# Shaping an antibody against a toluene-4-monooxygenase system B protein

The target is a small bacterial protein of the toluene-4-monooxygenase system B family. The site is mostly loop, with a short helix and a little strand, and it mixes prolines with acidic side chains and threonines.

Target sequence: MPINALFIGDIVTQLVFVLDTDTIAEVAGKIAEHAVGIRVARRDAPMVVYFNGEPLPMSETVAGAGIQPLQCLTVRYAE

The binder is an antibody Fv, which starts as: VH: QVQLVQSGAEVKKPGSSVKVSCKASGYTFDHSAIHWVRQAPGQGLEWMGWIYSSDGKTQYNEKFKGRVTITADKSTSTAYMELSSLRSEDTAVYYCARYENSVLYWGQGTTVTVSS VL: DIQMTQSPSSLSASVGDRVTITCKASQNIVLLLAWYQQKPGKAPKSLISSANKLASGVPSRFSGSGSGTDFTLTISSLQPEDFATYFCQQALLTPVTFGQGTKVEIK

In silico complex, binder last:
């Protein structure tokens, strides 16, 4: 499914394709591929994914979190 | 509501294996990770690993890697945890659990006793 | 690995008391902390997700607070059914890790 994604510190949002069976951790990685090391500096810190203003457990799935196509996700480094 | 129903209690001898089942009811079995967590008598909770039922992808706690195998059968909506080379310290209640909308749902637990 | 340290390990309290349990993470976990209640012989029950979000059906006397590394579970007026063991859990990284537990006993 396509999602609207923003990595905090980036100047653009991205349309990122994810699977409903992806973990939130895998989603974070997919979003980071489009931003980190390009427009956002790489950091040695874990990432956090936000949906509807709430951080999601990294081992939860896209389907389990109730994420629907074209909804917005925000990712940031924890620090 | 999602329910997780586990297989019954088991008594095993050291050196043998145990396979615990966790049947999920609900349409979302293919859309969630099934976690396995154990609790030794009087002890805290210890995460063993998870499986994504849709593709069989697993992740294990390194403490158990080499002895634990987690599998899933999509046709029956059932996950399995197999622990080999059992020792007395593997005596515990074994739980399966899954997230739904950031709320964790637990199975009822399966008591595994390892004794001579 | 992220270590979760709870305090106290046990406490004695009376019905009606305010009870506070703390949980400390070895690194910043933002708000990715859950609280569970476990009664003897029962599976854990989710109380709080995301540090402060009450799970469905959990009484409002339970509340969670904190962020980063320091978190608190509060029971505003302890009830007889609240005597149990309480665990925190971090959801930021694998392996998933739990606090050692806090046993709440009747005084």
């Amino acid at each position: 499914m396509p999602i609207n994604a923003l990595f905090i510190g980036d100047i653009v949002t991205q349309l990122v394709f994810v699977l409903d069976t992806d973990t939130i951790a895998e989603v974070a990685g997919k979003i980071a591929e489009h931003a980190v090391g390009i427009r956002v500096a790489r950091r040695d810190a874990p990432m956090v994914v936000y949906f509807n203003g709430e951080p999601l457990p990294m081992s939860e799935t896209v389907a389990g979190a109730g994420i629907q196509p074209l909804q917005c996700l925000t990712v940031r480094y924890a620090e | 509501q999602v329910q997780l129903v586990q297989s019954g209690a088991e008594v095993k001898k050291p050196g043998s294996s145990v396979k615990v089942s966790c049947k999920a009811s609900g349409y979302t079995f293919d859309h969630s990770a099934i976690h396995w967590v154990r609790q030794a008598p009087g002890q805290g909770l210890e995460w063993m690993g998870w499986i994504y039922s849709s593709d069989g992808k697993t992740q294990y706690n390194e403490k158990f890697k080499g002895r634990v195998t987690i599998t899933a059968d999509k046709s029956t909506s059932t996950a399995y945890m197999e622990l080999s080379s059992l020792r007395s310290e593997d005596t515990a209640v074994y739980y399966c659990a899954r997230y739904e909308n950031s709320v964790l749902y637990w199975g009822q637990g399966t008591t595994v006793t390892v004794s001579s | 690995d992220i270590q979760m340290t709870q305090s106290p390990s046990s406490l004695s309290a009376s019905v009606g008391d305010r009870v506070t349990i703390t949980c400390k993470a070895s690194q910043n976990i933002v708000l990715l902390l859950a609280w569970y209640q476990q009664k003897p012989g029962k599976a854990p029950k989710s109380l709080i997700s995301s540090a402060n979000k009450l799970a469905s059906g959990v009484p409002s006397r339970f509340s969670g607070s904190g962020s980063g590394t320091d978190f608190t579970l509060t029971i505003s007026s302890l009830q007889p059914e609240d005597f149990a063991t309480y665990f925190c859990q971090q959801a930021l990284l694998t392996p998933v890790t739990f606090g050692q537990g806090t046993k709440v006993e009747i005084k």

Heavy- and light-chain residues carry the prefixes H: and L:, while target residues have none. Numbering is sequential along each chain and follows no antibody scheme. All structures and outcomes are computed rather than measured, with each effect judged by comparing how predicted interfaces score.

Each step mutates the working design, meaning the best so far, and its mutations carry forward only where stated.

## The CDR loops around Pro57 and Glu60

Step 1. H:Tyr99, in CDR-H3, rests against the target's Pro57 and Glu60. What does H:Tyr99→Phe do?

Result: The mutation is predicted to diminish binding. The variant cannot be placed reliably on the target, so its contacts are unknown. Phenylalanine keeps the ring and lacks only the hydroxyl, which suggests that this polar tip matters.

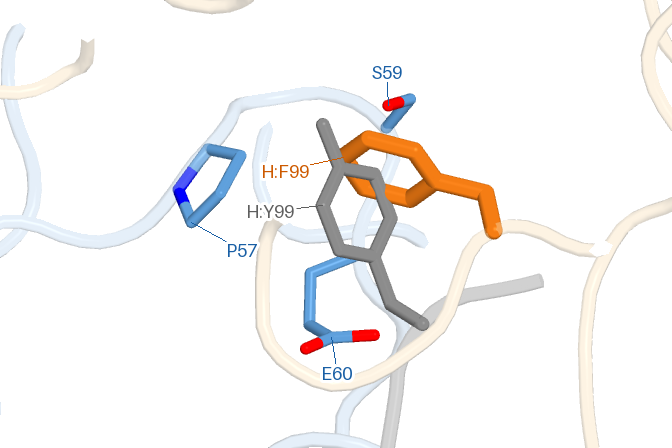
H:Tyr99→Phe, with the old side chain in gray, the new one in orange, and target residues Pro57, Ser59 and Glu60 in blue. The close-ups each come from a single predicted structure, whose polar contacts are dashed; the description keeps to bonds found in a majority of the models.

Step 2. H:Glu100 in CDR-H3 grazes Glu60 and Gly64, while L:Leu92 in CDR-L3 lies against Pro46. How does H:Glu100→Leu + L:Leu92→Glu fare?

Result: The pair is inferior by the score, and its position on the target is uncertain. A charge beside nonpolar Pro46 may be costly, but either mutation could be responsible.

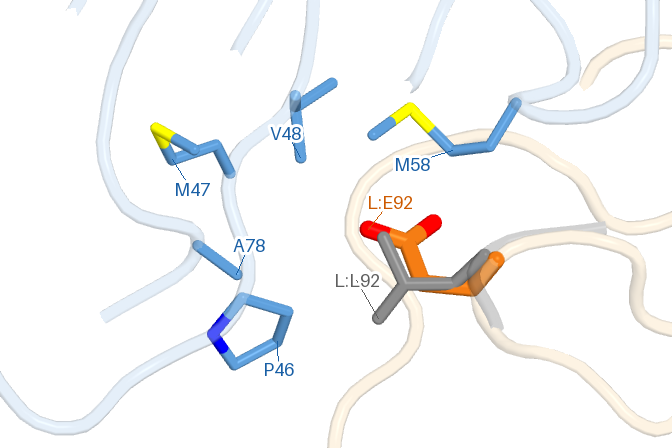
L:Leu92→Glu, laid onto the earlier design's pose, near Pro46, Val48 and Met58.

Step 3. L:Ala91 in CDR-L3 touches Pro57 and shares a backbone-to-backbone hydrogen bond with Met58. What follows from L:Ala91→Ser?

Result: Predicted binding is essentially unchanged, and alanine stays. Serine makes the same contacts, probably because it is also small and the hydrogen bond needs no side chain.

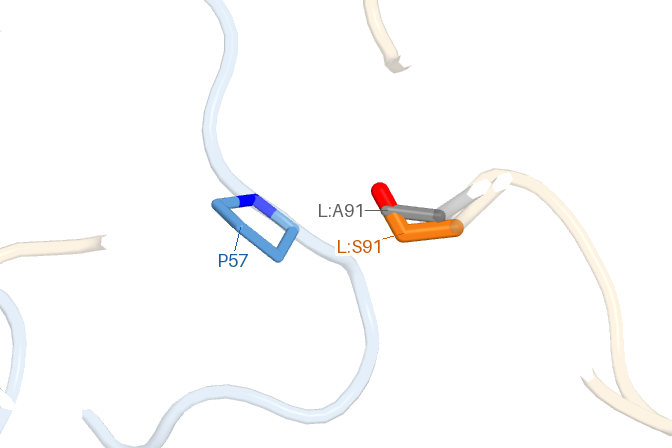
L:Ala91→Ser beside the target's Pro57.

Step 4. H:Tyr52 in CDR-H2 has no consistent contact with the target. What happens with H:Tyr52→Phe?

Result: By the score, this variant is inferior. No dependable structure emerges, and the earlier contacts do not explain the loss.

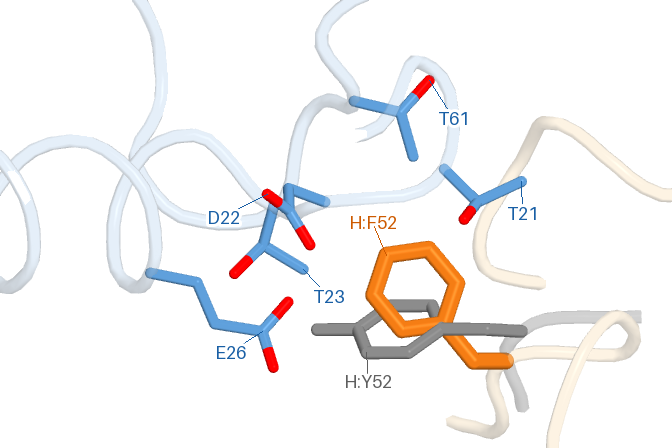
H:Tyr52→Phe with Thr21, Thr23, Glu26 and Thr61.

Step 5. H:His31 in CDR-H1 has a backbone hydrogen bond to Thr61 and touches Ala63. L:Leu32 in CDR-L1 nestles among Val48, Pro55, Leu56 and Pro57. What does H:His31→Tyr + L:Leu32→Phe bring?

Result: Together they are predicted to diminish binding, and the new contacts are unresolved. Both side chains grow, so crowding is plausible at either position.

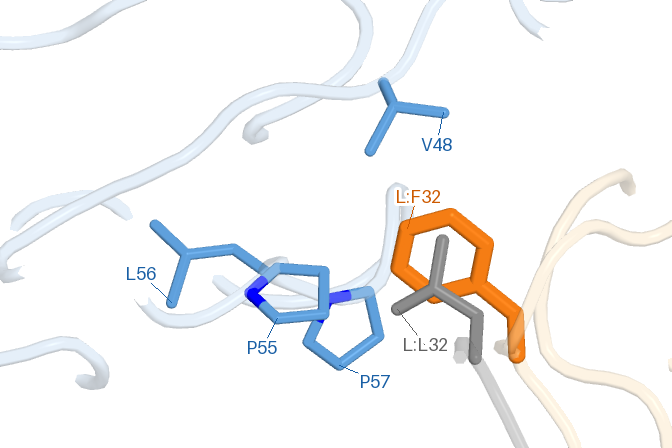
L:Leu32→Phe among Val48, Pro55, Leu56 and Pro57.

Step 6. H:Ser102 in CDR-H3 meets Pro57 and hydrogen-bonds to Glu60 through both backbone and side chain. How does H:Ser102→Ala compare?

Result: Alanine is inferior by the score and leaves the complex poorly defined. A likely reason is that it removes a hydroxyl partner for Glu60 and offers nothing in exchange.

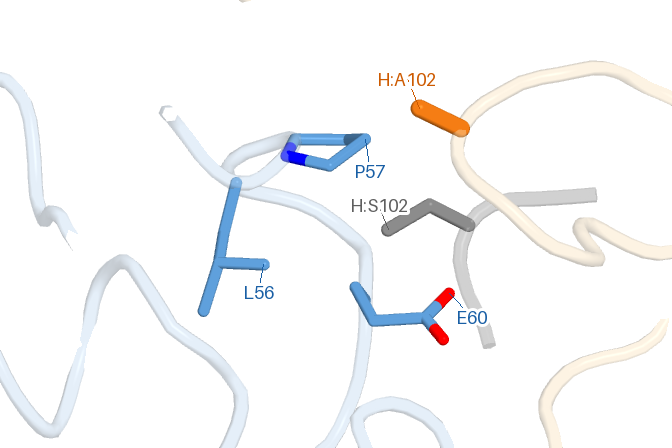
H:Ser102→Ala near Leu56, Pro57 and Glu60.

Step 7. H:Ser54 in CDR-H2 brushes Thr21, and L:Val30 in CDR-L1 sits against Val48 and Ala78. What comes of H:Ser54→Thr + L:Val30→Leu?

Result: Predicted binding diminishes, with no trustworthy placement to inspect. Each mutation adds a carbon while keeping similar chemistry, so the trouble may be shape at one site or both.

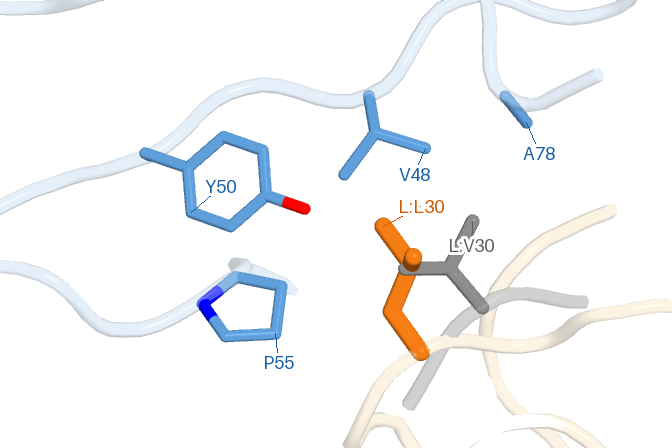
L:Val30→Leu with Val48, Tyr50, Pro55 and Ala78.

Step 8. H:His31 contacts Thr61 and Ala63, and H:Tyr99 contacts Pro57 and Glu60. What is the effect of H:His31→Lys + H:Tyr99→Phe?

Result: The combination is inferior by the score, and its geometry is uncertain. Given step 1, the phenylalanine could account for this without any harm from the lysine.

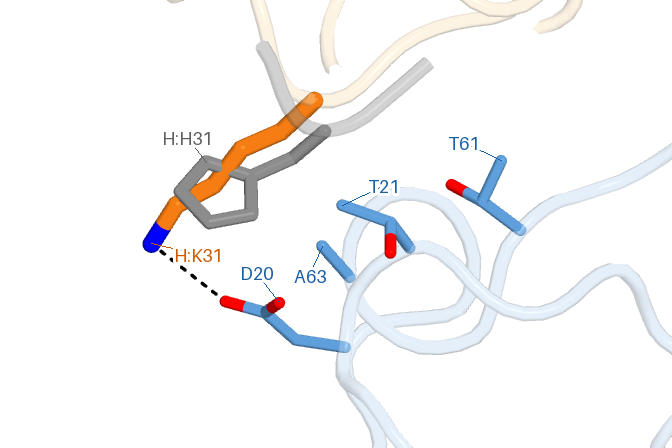
H:His31→Lys near Asp20, Thr21, Thr61 and Ala63.

Step 9. H:Ser102 hydrogen-bonds to Glu60, L:Ala91 pairs with the Met58 backbone, and both touch Pro57. What does H:Ser102→Pro + L:Ala91→Ser do?

Result: The pair is predicted to boost binding, and both mutations enter the working design. L:Ser91 keeps alanine's contacts, while H:Pro102 makes no lasting contact itself. Elsewhere, H:His35 gains a hydrogen bond to Glu60, H:Tyr99 reaches Gly64, and H:Asn101 bonds to the Ala65 backbone.

The light-chain mutation alone is neutral in step 3, which points to the proline or to the combination. Unlike alanine, proline tightly restricts the backbone, and it may shape CDR-H3 so that other residues meet the target better.

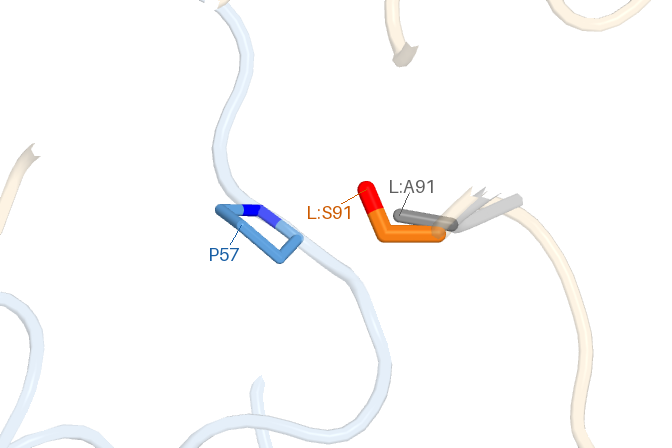
L:Ala91→Ser next to Pro57 of the target.

## The heavy chain across the Asp20 and Glu60 loops

Step 10. H:His31 now only skims Asp20, Ala63 and Gly64. How does H:His31→Lys fare alone?

Result: The score is about level, so histidine stays. Lysine forms a salt bridge with Asp20 and a backbone hydrogen bond to Thr61. The cost of taking charges out of water and restraining a flexible side chain may offset these gains.

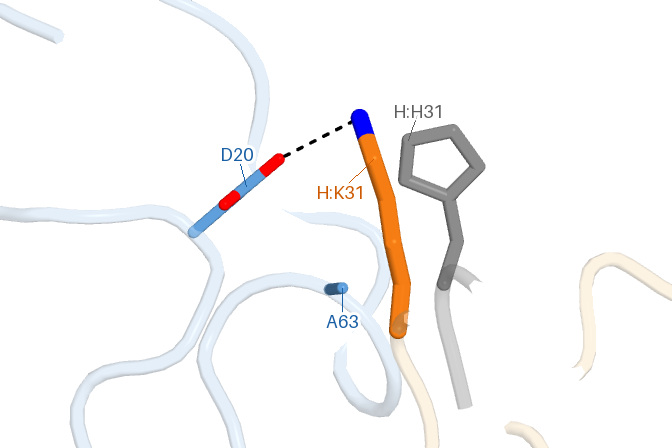
H:His31→Lys with Asp20 and Ala63.

Step 11. H:Asp55 in CDR-H2 lightly touches Thr21, while H:Tyr99 lies across Pro57, Glu60 and Gly64. What follows from H:Asp55→Ser + H:Tyr99→Ala?

Result: This variant is far inferior by the score and has no reliable modelled fit. Losing the large ring seems the likelier cause, although the two mutations are not separated.

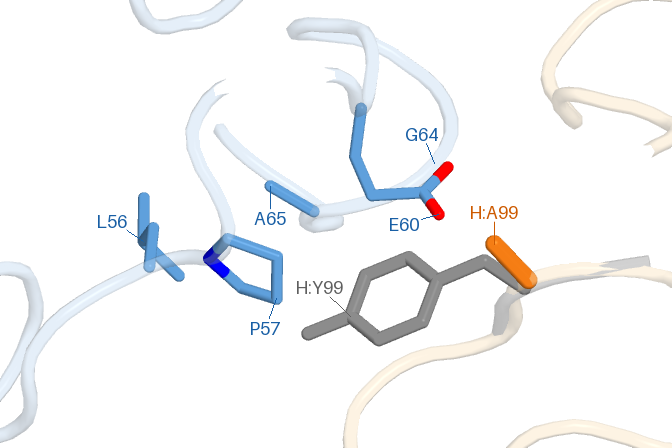
H:Tyr99→Ala, laid onto the earlier design's pose, near Pro57, Glu60 and Gly64.

Step 12. With H:Tyr99 touching Gly64 as well as Pro57 and Glu60, what does H:Tyr99→Phe do in this setting?

Result: It is predicted to diminish binding sharply, leaving the contacts undetermined. The hydroxyl again appears important, though no specific hydrogen bond to the target is seen that would explain why.

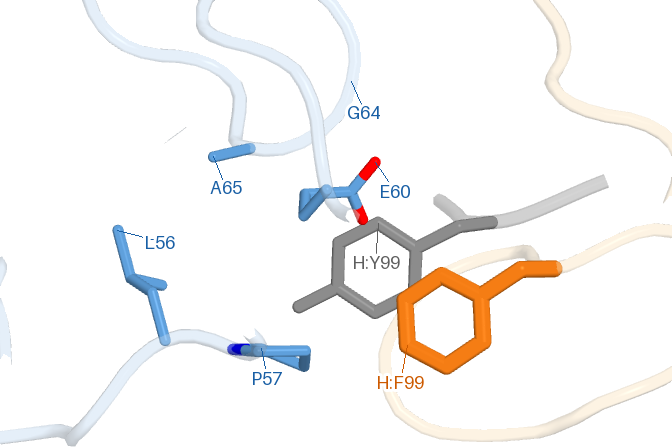
H:Tyr99→Phe with Leu56, Pro57, Glu60, Gly64 and Ala65.

Step 13. H:Ala33 in CDR-H1 just reaches Glu60 and Thr61, near where H:Tyr99 covers Pro57, Glu60 and Gly64. What happens with H:Ala33→His + H:Tyr99→Lys?

Result: Predicted binding diminishes greatly, and no clear arrangement emerges. Lysine could in principle pair with Glu60, but it lacks tyrosine's flat face, and histidine may crowd the space alanine occupies. Either could contribute.

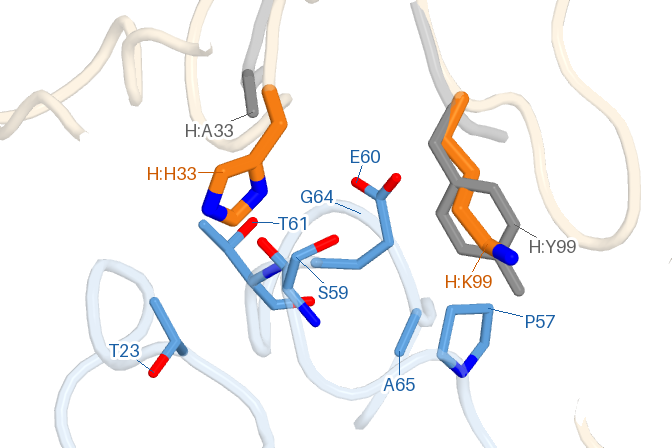
H:Ala33→His + H:Tyr99→Lys, laid onto the earlier design's pose, around Pro57, Glu60, Thr61 and Gly64.

Step 14. In the working design, H:Tyr52 leans on Thr61. How does H:Tyr52→Lys compare?

Result: Lysine is superior by the score and is carried forward. It forms a salt bridge with Glu26. H:His31 also gains a hydrogen bond to Asp20, and both it and H:Ser54 settle against Thr21. This acidic, threonine-rich patch seems to suit a polar or positive tip, which would also fit phenylalanine's poor showing in step 4.

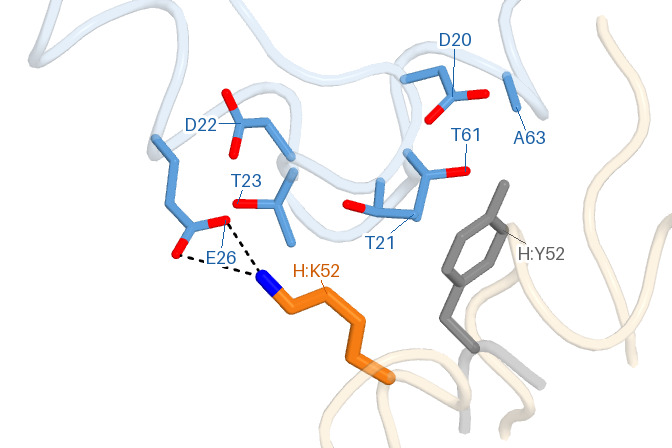
H:Tyr52→Lys near Asp20, Thr21, Glu26 and Thr61.

## The light chain beside Pro46, Met58 and Ala78

Step 15. L:Val30 rests on Ala78. What is the effect of L:Val30→Ile?

Result: The mutation is predicted to diminish binding. Isoleucine still touches Ala78, and H:Lys52 gains a hydrogen bond to the Thr21 backbone, but L:Leu92 loses Pro46. The extra bulk may shift the binder, a reading consistent with the leucine-containing pair in step 7.

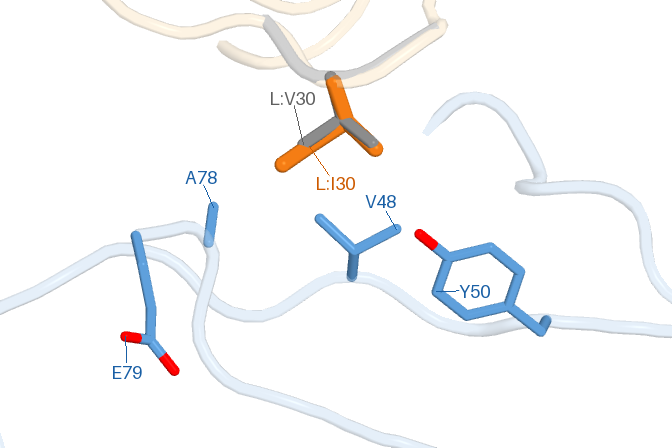
L:Val30→Ile with Val48, Tyr50, Ala78 and Glu79.

Step 16. L:Leu92 presses against Pro46. What does L:Leu92→Ala bring?

Result: By the score, alanine is far inferior, and the complex cannot be modelled with confidence. A lone methyl group probably leaves too little nonpolar surface to reach the target.

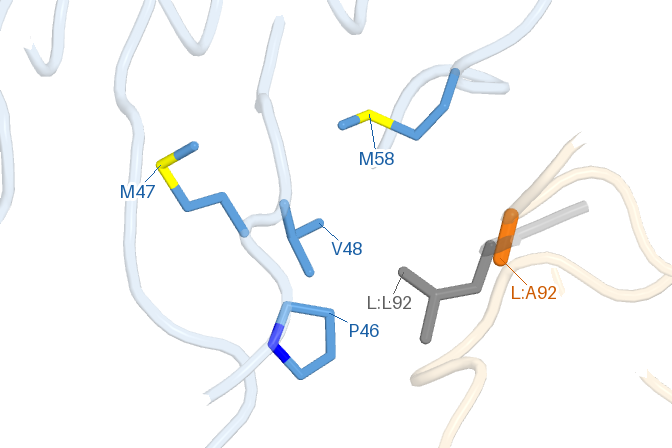
L:Leu92→Ala near Pro46, Met47, Val48 and Met58.

Step 17. H:Ser32 in CDR-H1 has marginal contact with Thr61, and L:Leu32 lies along Pro55, Leu56 and Pro57. What comes of H:Ser32→Gly + L:Leu32→Asp?

Result: The two are predicted to boost binding, and both are kept. L:Asp32 touches Pro57 and Met58 and hydrogen-bonds to the Met58 backbone, while H:Gly32 only grazes Thr61, Ala63 and Gly64. H:Trp50 moves from Ser59 to Thr61, and H:Lys52 meets Thr21 and bonds to its backbone. H:His31 gives up its Thr21 contact and its bond to Thr61.

Aspartate plausibly satisfies an exposed backbone NH, and glycine may let CDR-H1 relax. Neither is tested alone, so the credit belongs to the pair.

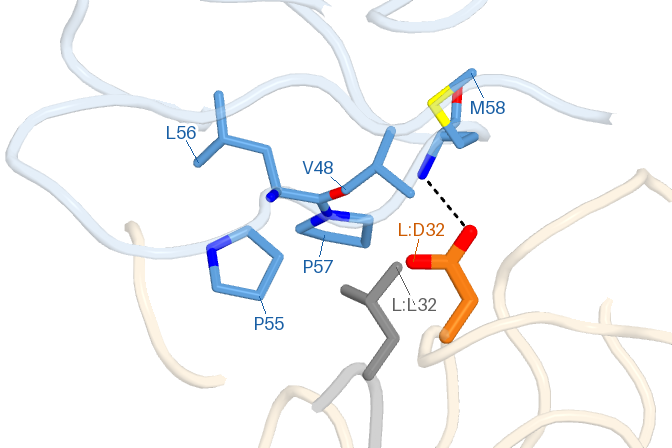
L:Leu32→Asp beside Pro55, Leu56, Pro57 and Met58.

Step 18. L:Leu92 now lies against Met58. How does L:Leu92→Phe fare?

Result: Phenylalanine is superior by the score and joins the working design. It keeps the Met58 contact, while L:Asp32 stops packing against that residue but retains its hydrogen bond. Aromatic rings often pair well with methionine, and a preference for nonpolar bulk here would also fit the alanine and glutamate variants.

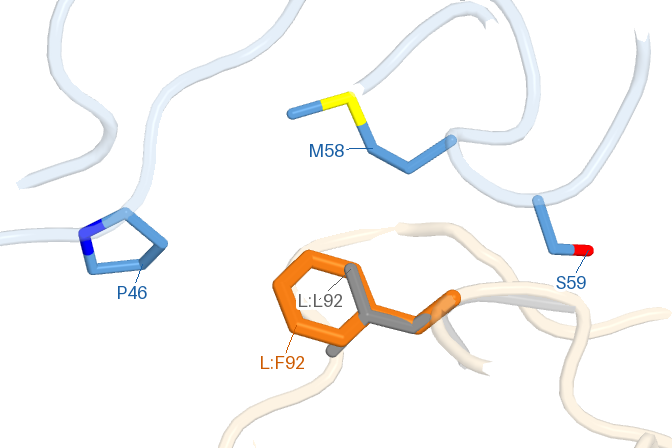
L:Leu92→Phe with Pro46, Met58 and Ser59.

## The whole interface

The best design is the one from step 18, carrying H:Ser32→Gly + H:Tyr52→Lys + H:Ser102→Pro + L:Leu32→Asp + L:Ala91→Ser + L:Leu92→Phe. It is far superior to the start by the score, and its interface is predicted with confidence.

Final sequence: VH: QVQLVQSGAEVKKPGSSVKVSCKASGYTFDHGAIHWVRQAPGQGLEWMGWIKSSDGKTQYNEKFKGRVTITADKSTSTAYMELSSLRSEDTAVYYCARYENPVLYWGQGTTVTVSS VL: DIQMTQSPSSLSASVGDRVTITCKASQNIVLDLAWYQQKPGKAPKSLISSANKLASGVPSRFSGSGSGTDFTLTISSLQPEDFATYFCQQSFLTPVTFGQGTKVEIK

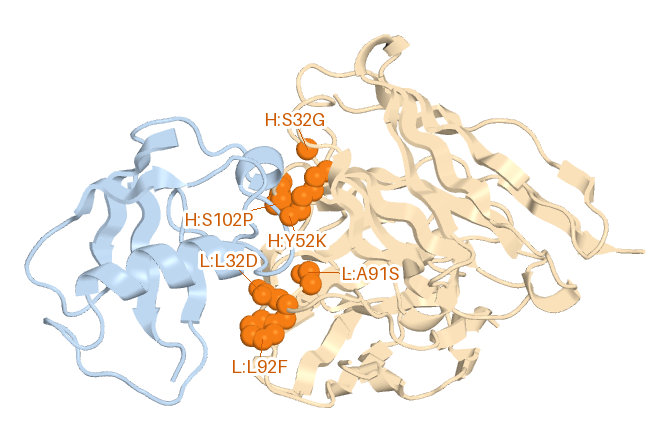
The whole final complex, with the target in pale blue, the binder in pale orange, and side chains that differ from the start as orange spheres.

The predictions favor a binder centred on the target's stretch from Pro57 to Ala65. On the heavy chain, that means tyrosine at H:99, complete with hydroxyl, over Pro57, Glu60 and Gly64. Around it, H:His35 hydrogen-bonds to Glu60, H:Asn101 bonds to the backbone of Gly64 and Ala65, and H:Trp50 covers Thr23 and Thr61. Proline at H:102, favored alongside L:Ser91, probably helps through loop shape. Lysine suits H:52, where its final partner is Thr21 rather than Glu26.

On the light chain, the predictions favor a small residue at L:91 whose backbone can pair with Met58 and Ser59, and a large nonpolar one at L:92, with phenylalanine the best tried. Aspartate at L:32, introduced together with H:Gly32, supplies another bond to the Met58 backbone. At the rim, compact L:Val30 meets Pro46 and Ala78, L:Leu31 covers Pro55, and L:Lys53 forms a salt bridge with Glu54.

The predictions argue against replacing H:Tyr99, shrinking L:92, enlarging L:Val30, or simply deleting the hydroxyl of the starting H:Tyr52 or H:Ser102. They also caution against judging a mutation by its own contacts: a new salt bridge can leave predicted binding level, while a favorable change can show up mostly in what other residues touch.